The target, a bacterial polymerase nucleotidyl transferase domain-containing protein: MKPLKKWENMPSCTEDFLRKIKFSISNLVPNSDIILHGSRVRNEAHEHSDWDLVILVDGPVDKTTTLNIKDCLYDLELENNEIISSIVRTKQEWKSPKYLSLPFRIAVENEGIVL

The starting design, an 88-residue minibinder: MSEKEIREKAKKLFREKVEKYAREGKESQDEEELEERAYDALRFALMVFILALGGDPRSLKGKTAEDLIAILRENGFEGVEEEIEKLR

The predicted pose of the binder on its target:
Amino acid sequence: MKPLKKWENMPSCTEDFLRKIKFSISNLVPNSDIILHGSRVRNEAHEHSDWDLVILVDGPVDKTTTLNIKDCLYDLELENNEIISSIVRTKQEWKSPKYLSLPFRIAVENEGIVL
Amino acid sequence: MSEKEIREKAKKLFREKVEKYAREGKESQDEEELEERAYDALRFALMVFILALGGDPRSLKGKTAEDLIAILRENGFEGVEEEIEKLR
């Protein structure tokens, strides 16, 4: 994974949007990690491609926590005319043996951009 | 565009996103991932429908997946529930 500031080919309008995501989610959930992955980081995106996010939090994740995060992202979708797809996991779960072996986890580790 | 045409456009967008996630997550052993991304696709489709009818898409905030499915039923979206069940 790479930090956002080391993403050399990032479009300039992309940086502004990603910083809005970072700001809003970090205010909602302190100590969260936000990882962008998928077509947007692989330079395979088109105009209507989703912004694919993994959001890692310290506390337990339940349906209420997940919905609050998804509502926060929904506001950003509406304000910026973008499409966000997200999953929310604990940092402990993400580091667990179960996740370390998942193809999804490996792909995010290889391509992900940390906001 | 008629309400029926708007509904069919929203259903098409939902189906396309579900198919995308199914292709990308084919080896996913995390069933919760598919459900979470299906939620996002569902709300997006309903947002498109509401916006095209001149409604306020902020009405979809705070809605559970079950709530969104109920809204689909109330607005005559047929076949979408079957697409959702395919992800399970």

The site spans a target helix bearing Lys70, Asp71, Tyr74, Asp75 and Leu78, a strand running from Ile83 to Arg89, and the nearby Asp50, Asp52, Tyr99 and Phe104. The binder meets it with two helices and adjoining loops. All structures and binding effects described here are computed, and none has been measured in a laboratory. Each variant makes substitutions in the parent sequence, the best binder so far, and is compared with it.

## Variant 1

What happens with Arg37 to Lys and Arg43 to Met, both in the binder's second helix?

Prediction: Binding is weaker, and the parent sequence stays. Lys37 keeps a hydrogen bond to target Ser85 but loses arginine's contacts with His37, Asp52 and Ile87. Met43 still lies against target Tyr74, without the salt bridge to Asp71 or the hydrogen bond to the Lys70 backbone. Either loss could be responsible.

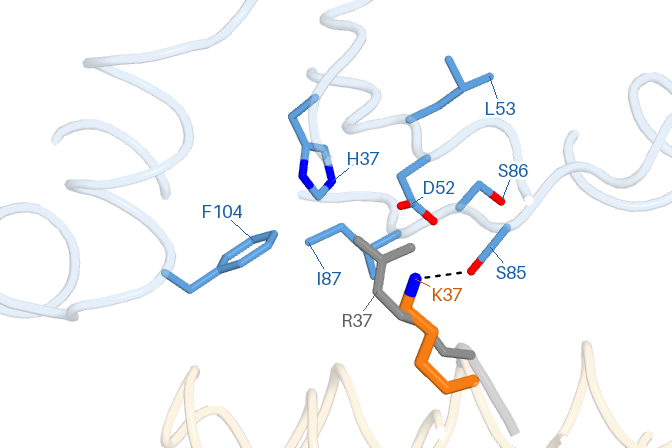
Arg37 to Lys, with the old side chain gray, the new one orange, and target residues including His37, Asp52 and Ser85 blue. These views use one predicted model apiece and draw its polar contacts as dashes; the discussion ignores those that don't recur across predictions.

## Variant 2

How does Glu36 to Gln in the second helix fare with Arg58 to Tyr in the following loop?

Prediction: The pair binds more strongly and becomes the parent sequence. Gln36 trades a salt bridge with target Arg89 for broader packing, taking in Thr66 and Val88, and a hydrogen bond to the Val88 backbone. Tyr58 rests on target Leu78, which arginine only grazed. Both may improve the fit, but their contributions cannot be separated.

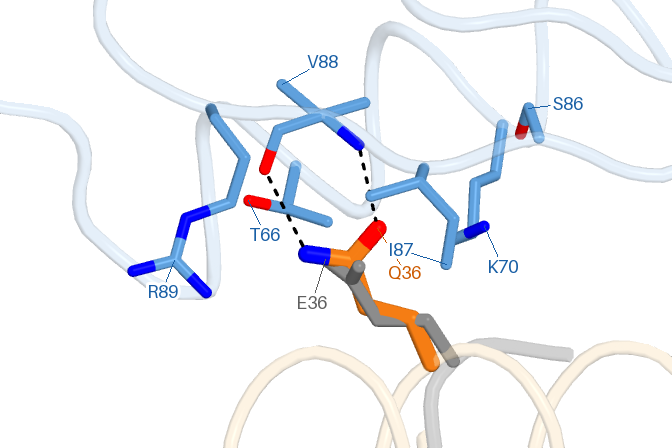
Glu36 to Gln beside target Thr66, Lys70, Val88 and Arg89.

## Variant 3

What follows from two charge reversals in the second helix, Glu33 to Arg and Arg43 to Glu?

Prediction: Binding is far weaker, so neither is kept. The binder cannot be placed reliably, leaving its new contacts unknown. Repulsion is plausible, since Glu43 would face target Asp71, arginine's former partner, and Arg33 would sit near target Arg89.

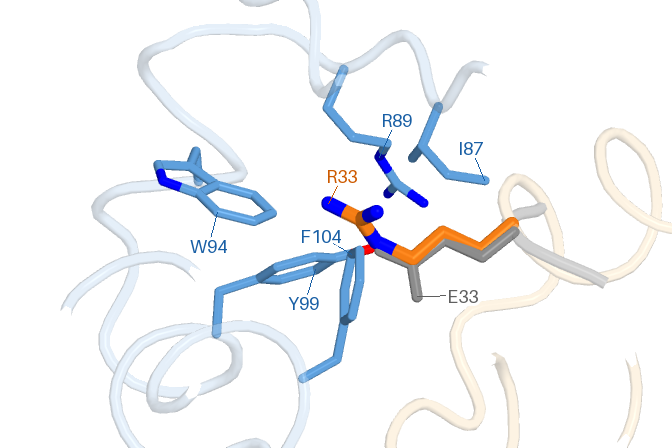
Glu33 to Arg, laid onto the earlier design's pose, near target Ile87, Arg89 and Phe104.

## Variant 4

What does Met47 to Lys do, further along the second helix?

Prediction: It strengthens binding and joins the parent sequence. Like methionine, lysine lies against target Tyr74 and Leu78, but it adds a salt bridge to Glu77. A hydrocarbon stem with a positive tip appears well suited to this nonpolar patch with an acidic rim.

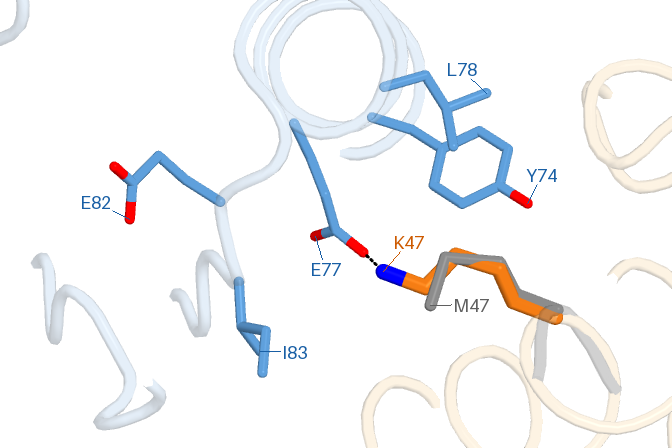
Met47 to Lys beside target Tyr74, Glu77 and Leu78.

## Variant 5

What about Gln36 to Tyr together with the loop substitution Lys61 to His?

Prediction: Weaker binding leaves the parent sequence in place. Tyr36 preserves most of glutamine's contacts, though not the one with target Lys70. His61 touches target Asp71 but gives up Tyr74 and the salt bridge to Asp75, perhaps because histidine is shorter and mostly uncharged.

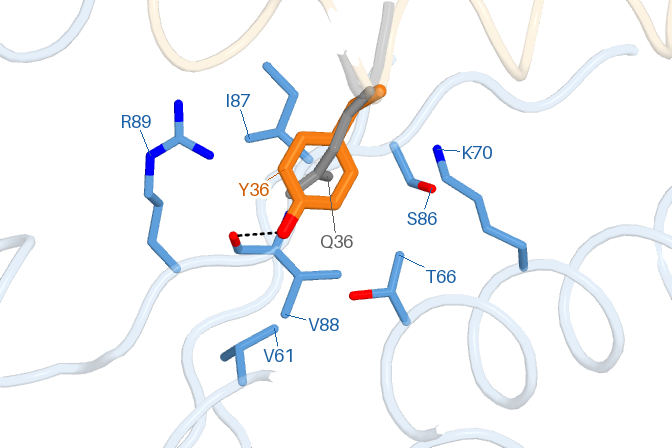
Gln36 to Tyr among target Thr66, Lys70, Ile87 and Val88.

## Variant 6

How do Arg43 to His and, in the loop, Gly62 to Arg affect binding?

Prediction: It becomes much weaker, and both are discarded. His43 retains only the contact with target Tyr74. Arg62 replaces glycine's backbone hydrogen bond to target Asp71 with salt bridges to Asp71 and Asp75, and the binder moves on the target. The new charge pairs apparently cannot make up for the disturbed arrangement.

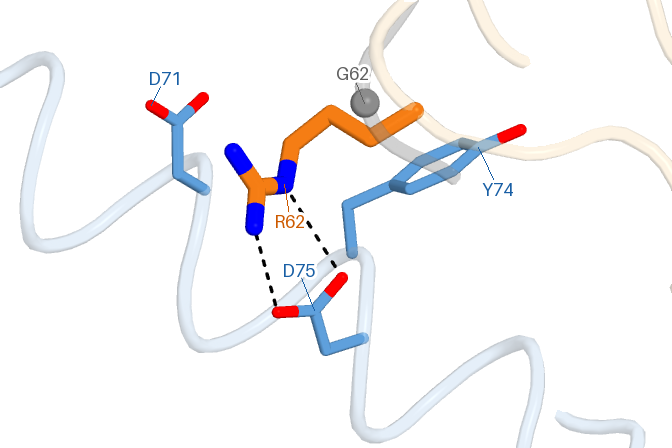
Gly62 to Arg, with the old binder laid onto the new pose, near target Asp71, Tyr74 and Asp75.

## Variant 7

What if a negative charge moves along the second helix, through Gln36 to Glu and Asp40 to Asn?

Prediction: This variant binds more weakly and is dropped. Glu36 forms salt bridges with target Lys70 and Arg89 but leaves Thr66. Asn40 hydrogen-bonds to target Lys70 and Ser85 in place of aspartate's salt bridge to Lys70. With gains as well as losses, the contacts offer no clear explanation.

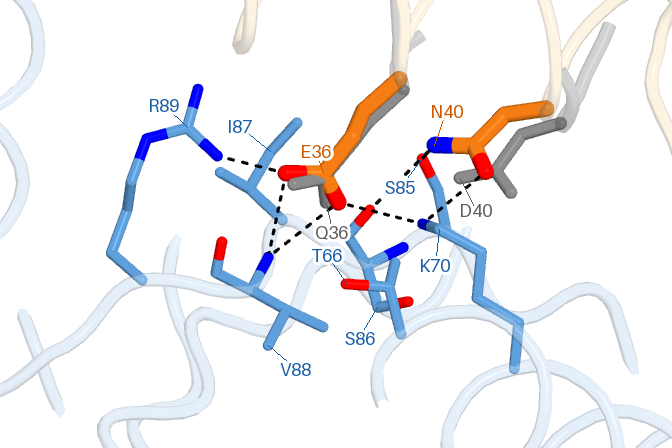
Gln36 to Glu and Asp40 to Asn beside target Lys70, Ser85 and Arg89.

## Variant 8

What is the effect of Arg43 to Leu alone?

Prediction: Binding weakens, so Arg43 stays. Arginine engages the target's Lys70 backbone, Asp71 and Tyr74 at once, whereas leucine merely brushes Leu67 as the binder repositions. This suggests that arginine's reach and charged, hydrogen-bonding tip help hold the helix in place.

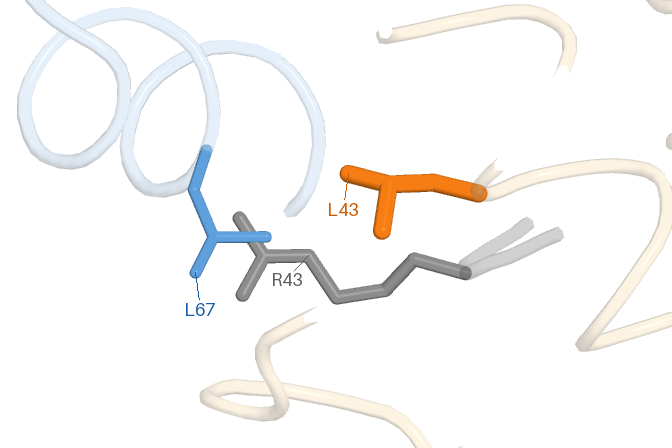
Arg43 to Leu, with the old binder laid onto the new pose, near target Leu67.

## Variant 9

What comes of Glu32 to Leu, early in the second helix, plus Pro57 to Lys in the loop?

Prediction: The result is weaker binding, and neither carries forward. Position 32 moves from target Arg89 to Val61 as the binder settles differently. Lys57 finds no lasting partner, whereas proline touched target Leu78 and made a backbone hydrogen bond to Tyr74. Losing proline's rigidity may contribute.

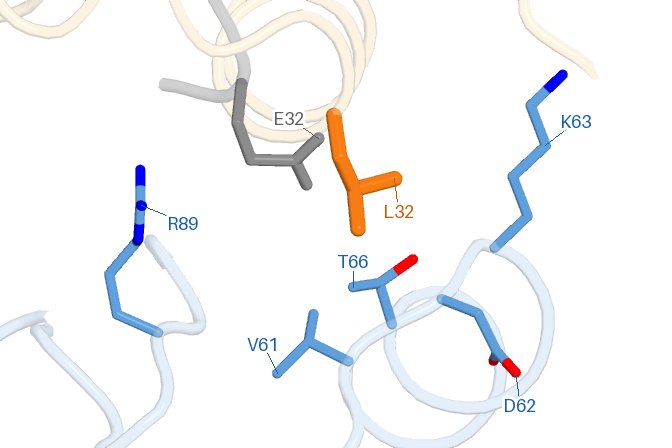
Glu32 to Leu near target Val61, Lys63 and Arg89.

## Variant 10

Does shortening a side chain, Glu33 to Asp, make a difference?

Prediction: Binding is about the same, and the parent sequence is retained. Asp33 still touches target Ile87, loses Phe104 and gains a salt bridge to Arg89. The exchange may roughly balance.

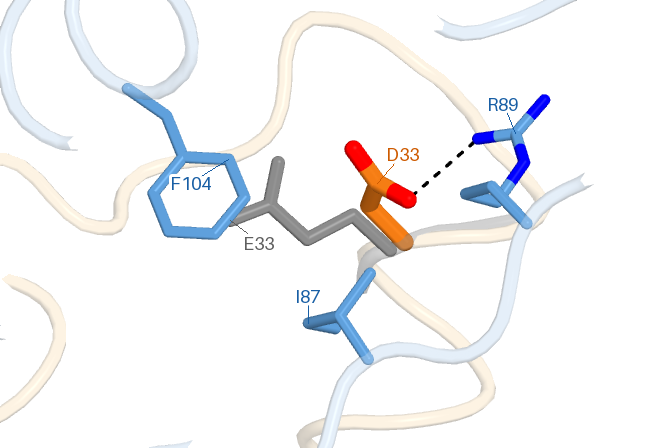
Glu33 to Asp beside target Ile87, Arg89 and Phe104.

## Variant 11

How does Glu27 to Ser, between the first two helices, combine with Phe44 to Leu in the second?

Prediction: There is little change in binding, and the pair is not adopted. Glu27 only skimmed target Leu102 and Pro103, so serine, with no stable contact, probably sacrifices little. Leu44 takes over phenylalanine's packing against target Ile83.

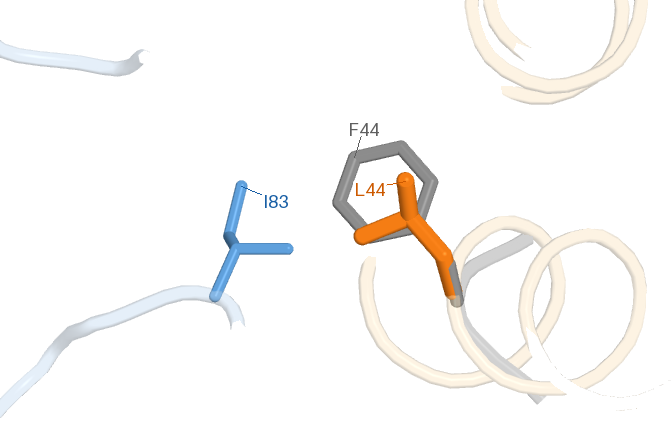
Phe44 to Leu beside target Ile83.

## Variant 12

What happens to neighbours in the second helix with Glu35 to Tyr and Gln36 to Met?

Prediction: Binding is far weaker, and both are set aside. No dependable model of the complex emerges. Glu35 had only marginal contact with target Lys63, while Gln36 hydrogen-bonded to the target's Val88 backbone. Methionine lacks glutamine's amide, which may matter, as may tyrosine's bulk.

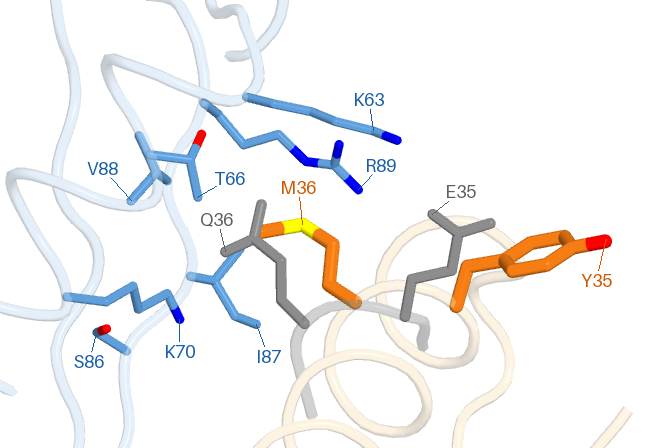
Gln36 to Met and Glu35 to Tyr with target Lys63, Thr66 and Val88.

## Variant 13

What does Ala22 to Leu do in the first helix?

Prediction: It weakens binding, so alanine remains. Neither residue makes a lasting contact with the target, and the interface does not explain the result.

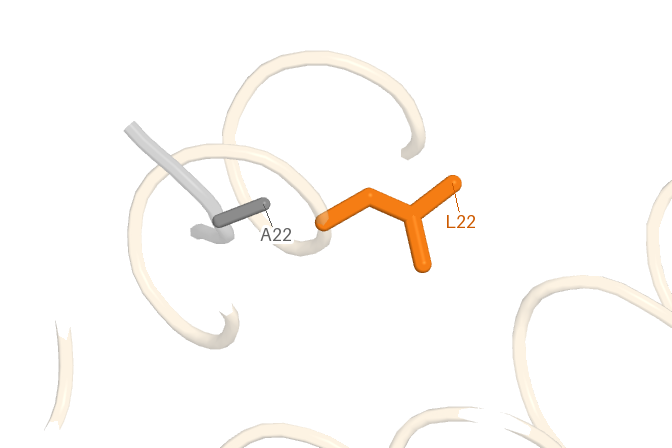
Ala22 to Leu, with no target residue close enough to be drawn.

## Variant 14

How do two aromatic substitutions, Lys47 to Phe and Lys61 to Phe, fare?

Prediction: They give weaker binding and are not kept. Phe47 covers target Tyr74 and Leu78 but cannot form the salt bridge to Glu77. Phe61 keeps target Asp71 and loses Tyr74 and Asp75. This acidic target helix seems to favor positive charge alongside packing.

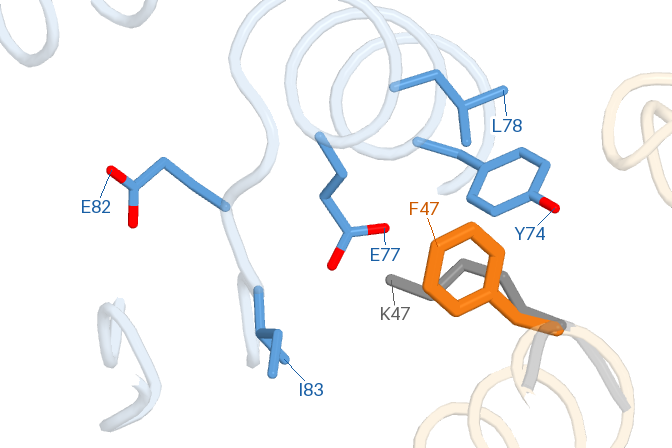
Lys47 to Phe beside target Tyr74, Glu77 and Leu78.

## Variant 15

What about Lys17 to His in the first helix, with Tyr58 to Asn?

Prediction: Binding is weaker, and the parent sequence stands. His17 loses the salt bridge to target Asp50, and Asn58 scarcely reaches target Leu78, where tyrosine rested. Both replacements are shorter, and either could account for the decline.

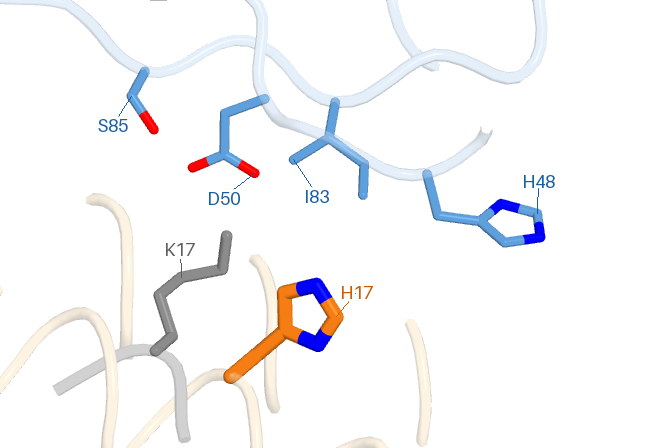
Lys17 to His near target His48, Asp50 and Ile83.

## Variant 16

What results from Asp40 to Asn combined with Lys47 to Met?

Prediction: The variant binds more weakly and is discarded. Asn40 exchanges the salt bridge to target Lys70 for hydrogen bonds, and Met47 loses the one to target Glu77. Undoing the substitution from variant 4 could be enough, so the cost of Asn40 remains uncertain.

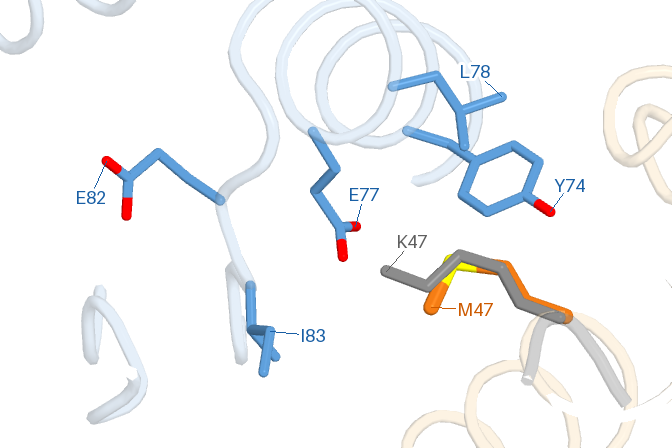
Lys47 to Met beside target Tyr74, Glu77 and Leu78.

## Variant 17

How does the binder's loop respond to Tyr58 to Lys and Lys63 to Tyr?

Prediction: Binding is essentially unchanged, so the parent sequence stays. Lys58 only grazes target Tyr74 and Leu78, and binder position 63 hardly reaches target Leu67 with either residue. Tyrosine's packing at position 58 therefore seems dispensable, at least in this pairing.

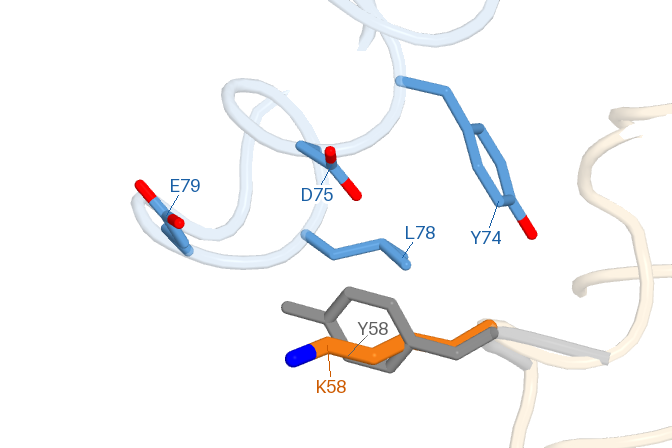
Tyr58 to Lys near target Tyr74, Asp75 and Leu78.

## Variant 18

What follows from Glu33 to Met and Val48 to Lys, both in the second helix?

Prediction: Binding is stronger, and both enter the parent sequence. Met33 keeps the contacts with target Ile87 and Phe104 and adds Tyr99, a largely nonpolar cluster that should suit methionine. Nearby, binder Asp30 gains a salt bridge to target Lys98. Position 48 has no stable target contact before or after, though an indirect contribution cannot be excluded.

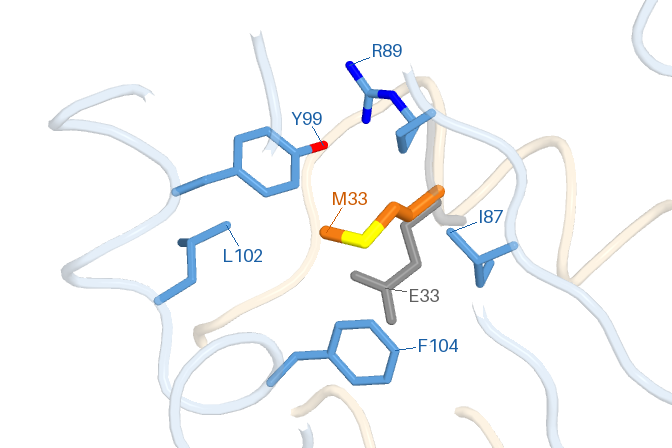
Glu33 to Met among target Ile87, Tyr99 and Phe104.

## Variant 19

What is the effect of Tyr21 to His in the first helix?

Prediction: Binding stays about level, and Tyr21 is retained. Histidine gives up tyrosine's hydrogen bond and packing with target Ser85, while binder Lys20 gains contact with target Asp50. The lost interaction may be minor, or it may be compensated.

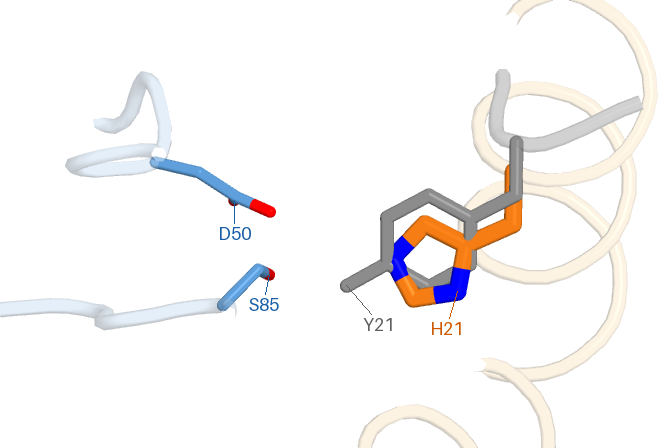
Tyr21 to His near target Asp50 and Ser85.

## The resulting design

The best design overall is variant 18: MSEKEIREKAKKLFREKVEKYAREGKESQDEEMLEQRAYDALRFALKKFILALGGDPYSLKGKTAEDLIAILRENGFEGVEEEIEKLR

It carries Glu33 to Met, Glu36 to Gln, Met47 to Lys, Val48 to Lys and Arg58 to Tyr. Its predicted binding is far stronger than that of the starting design, and its interface is modelled with confidence.

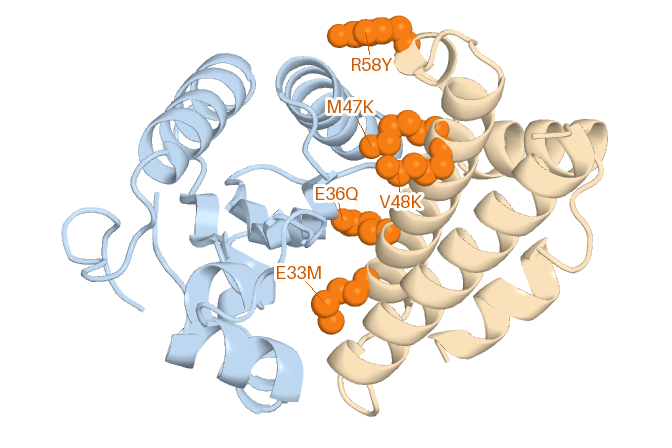
The whole final complex, with the target pale blue, the binder pale orange and side chains that differ from the start as orange spheres.

## What does this target want from a binder?

Along the target helix bearing Asp71, Tyr74, Asp75 and Glu77, the predictions favor long, positive side chains that both pack and form salt bridges. Single substitutions support binder Arg43 and Lys47, while the case for Lys61 rests on paired changes.

Toward the target strand, they favor binder Met33 against the Ile87, Tyr99 and Phe104 cluster, and Gln36 with its hydrogen bond to the target's Val88 backbone. The favored designs also keep Asp40 opposite target Lys70, Lys17 opposite target Asp50, and Pro57 and Gly62 in the loop. These preferences all come from paired substitutions and are less certain. Binder positions 21, 27, 44, 58 and 63 tolerate at least one alternative.

The predictions argue against replacing Arg43, removing the positive charges that face the acidic helix, or enlarging Ala22 to leucine. Added salt bridges are no guarantee of improvement, and every variant that shifts the binder on the target has weaker predicted binding.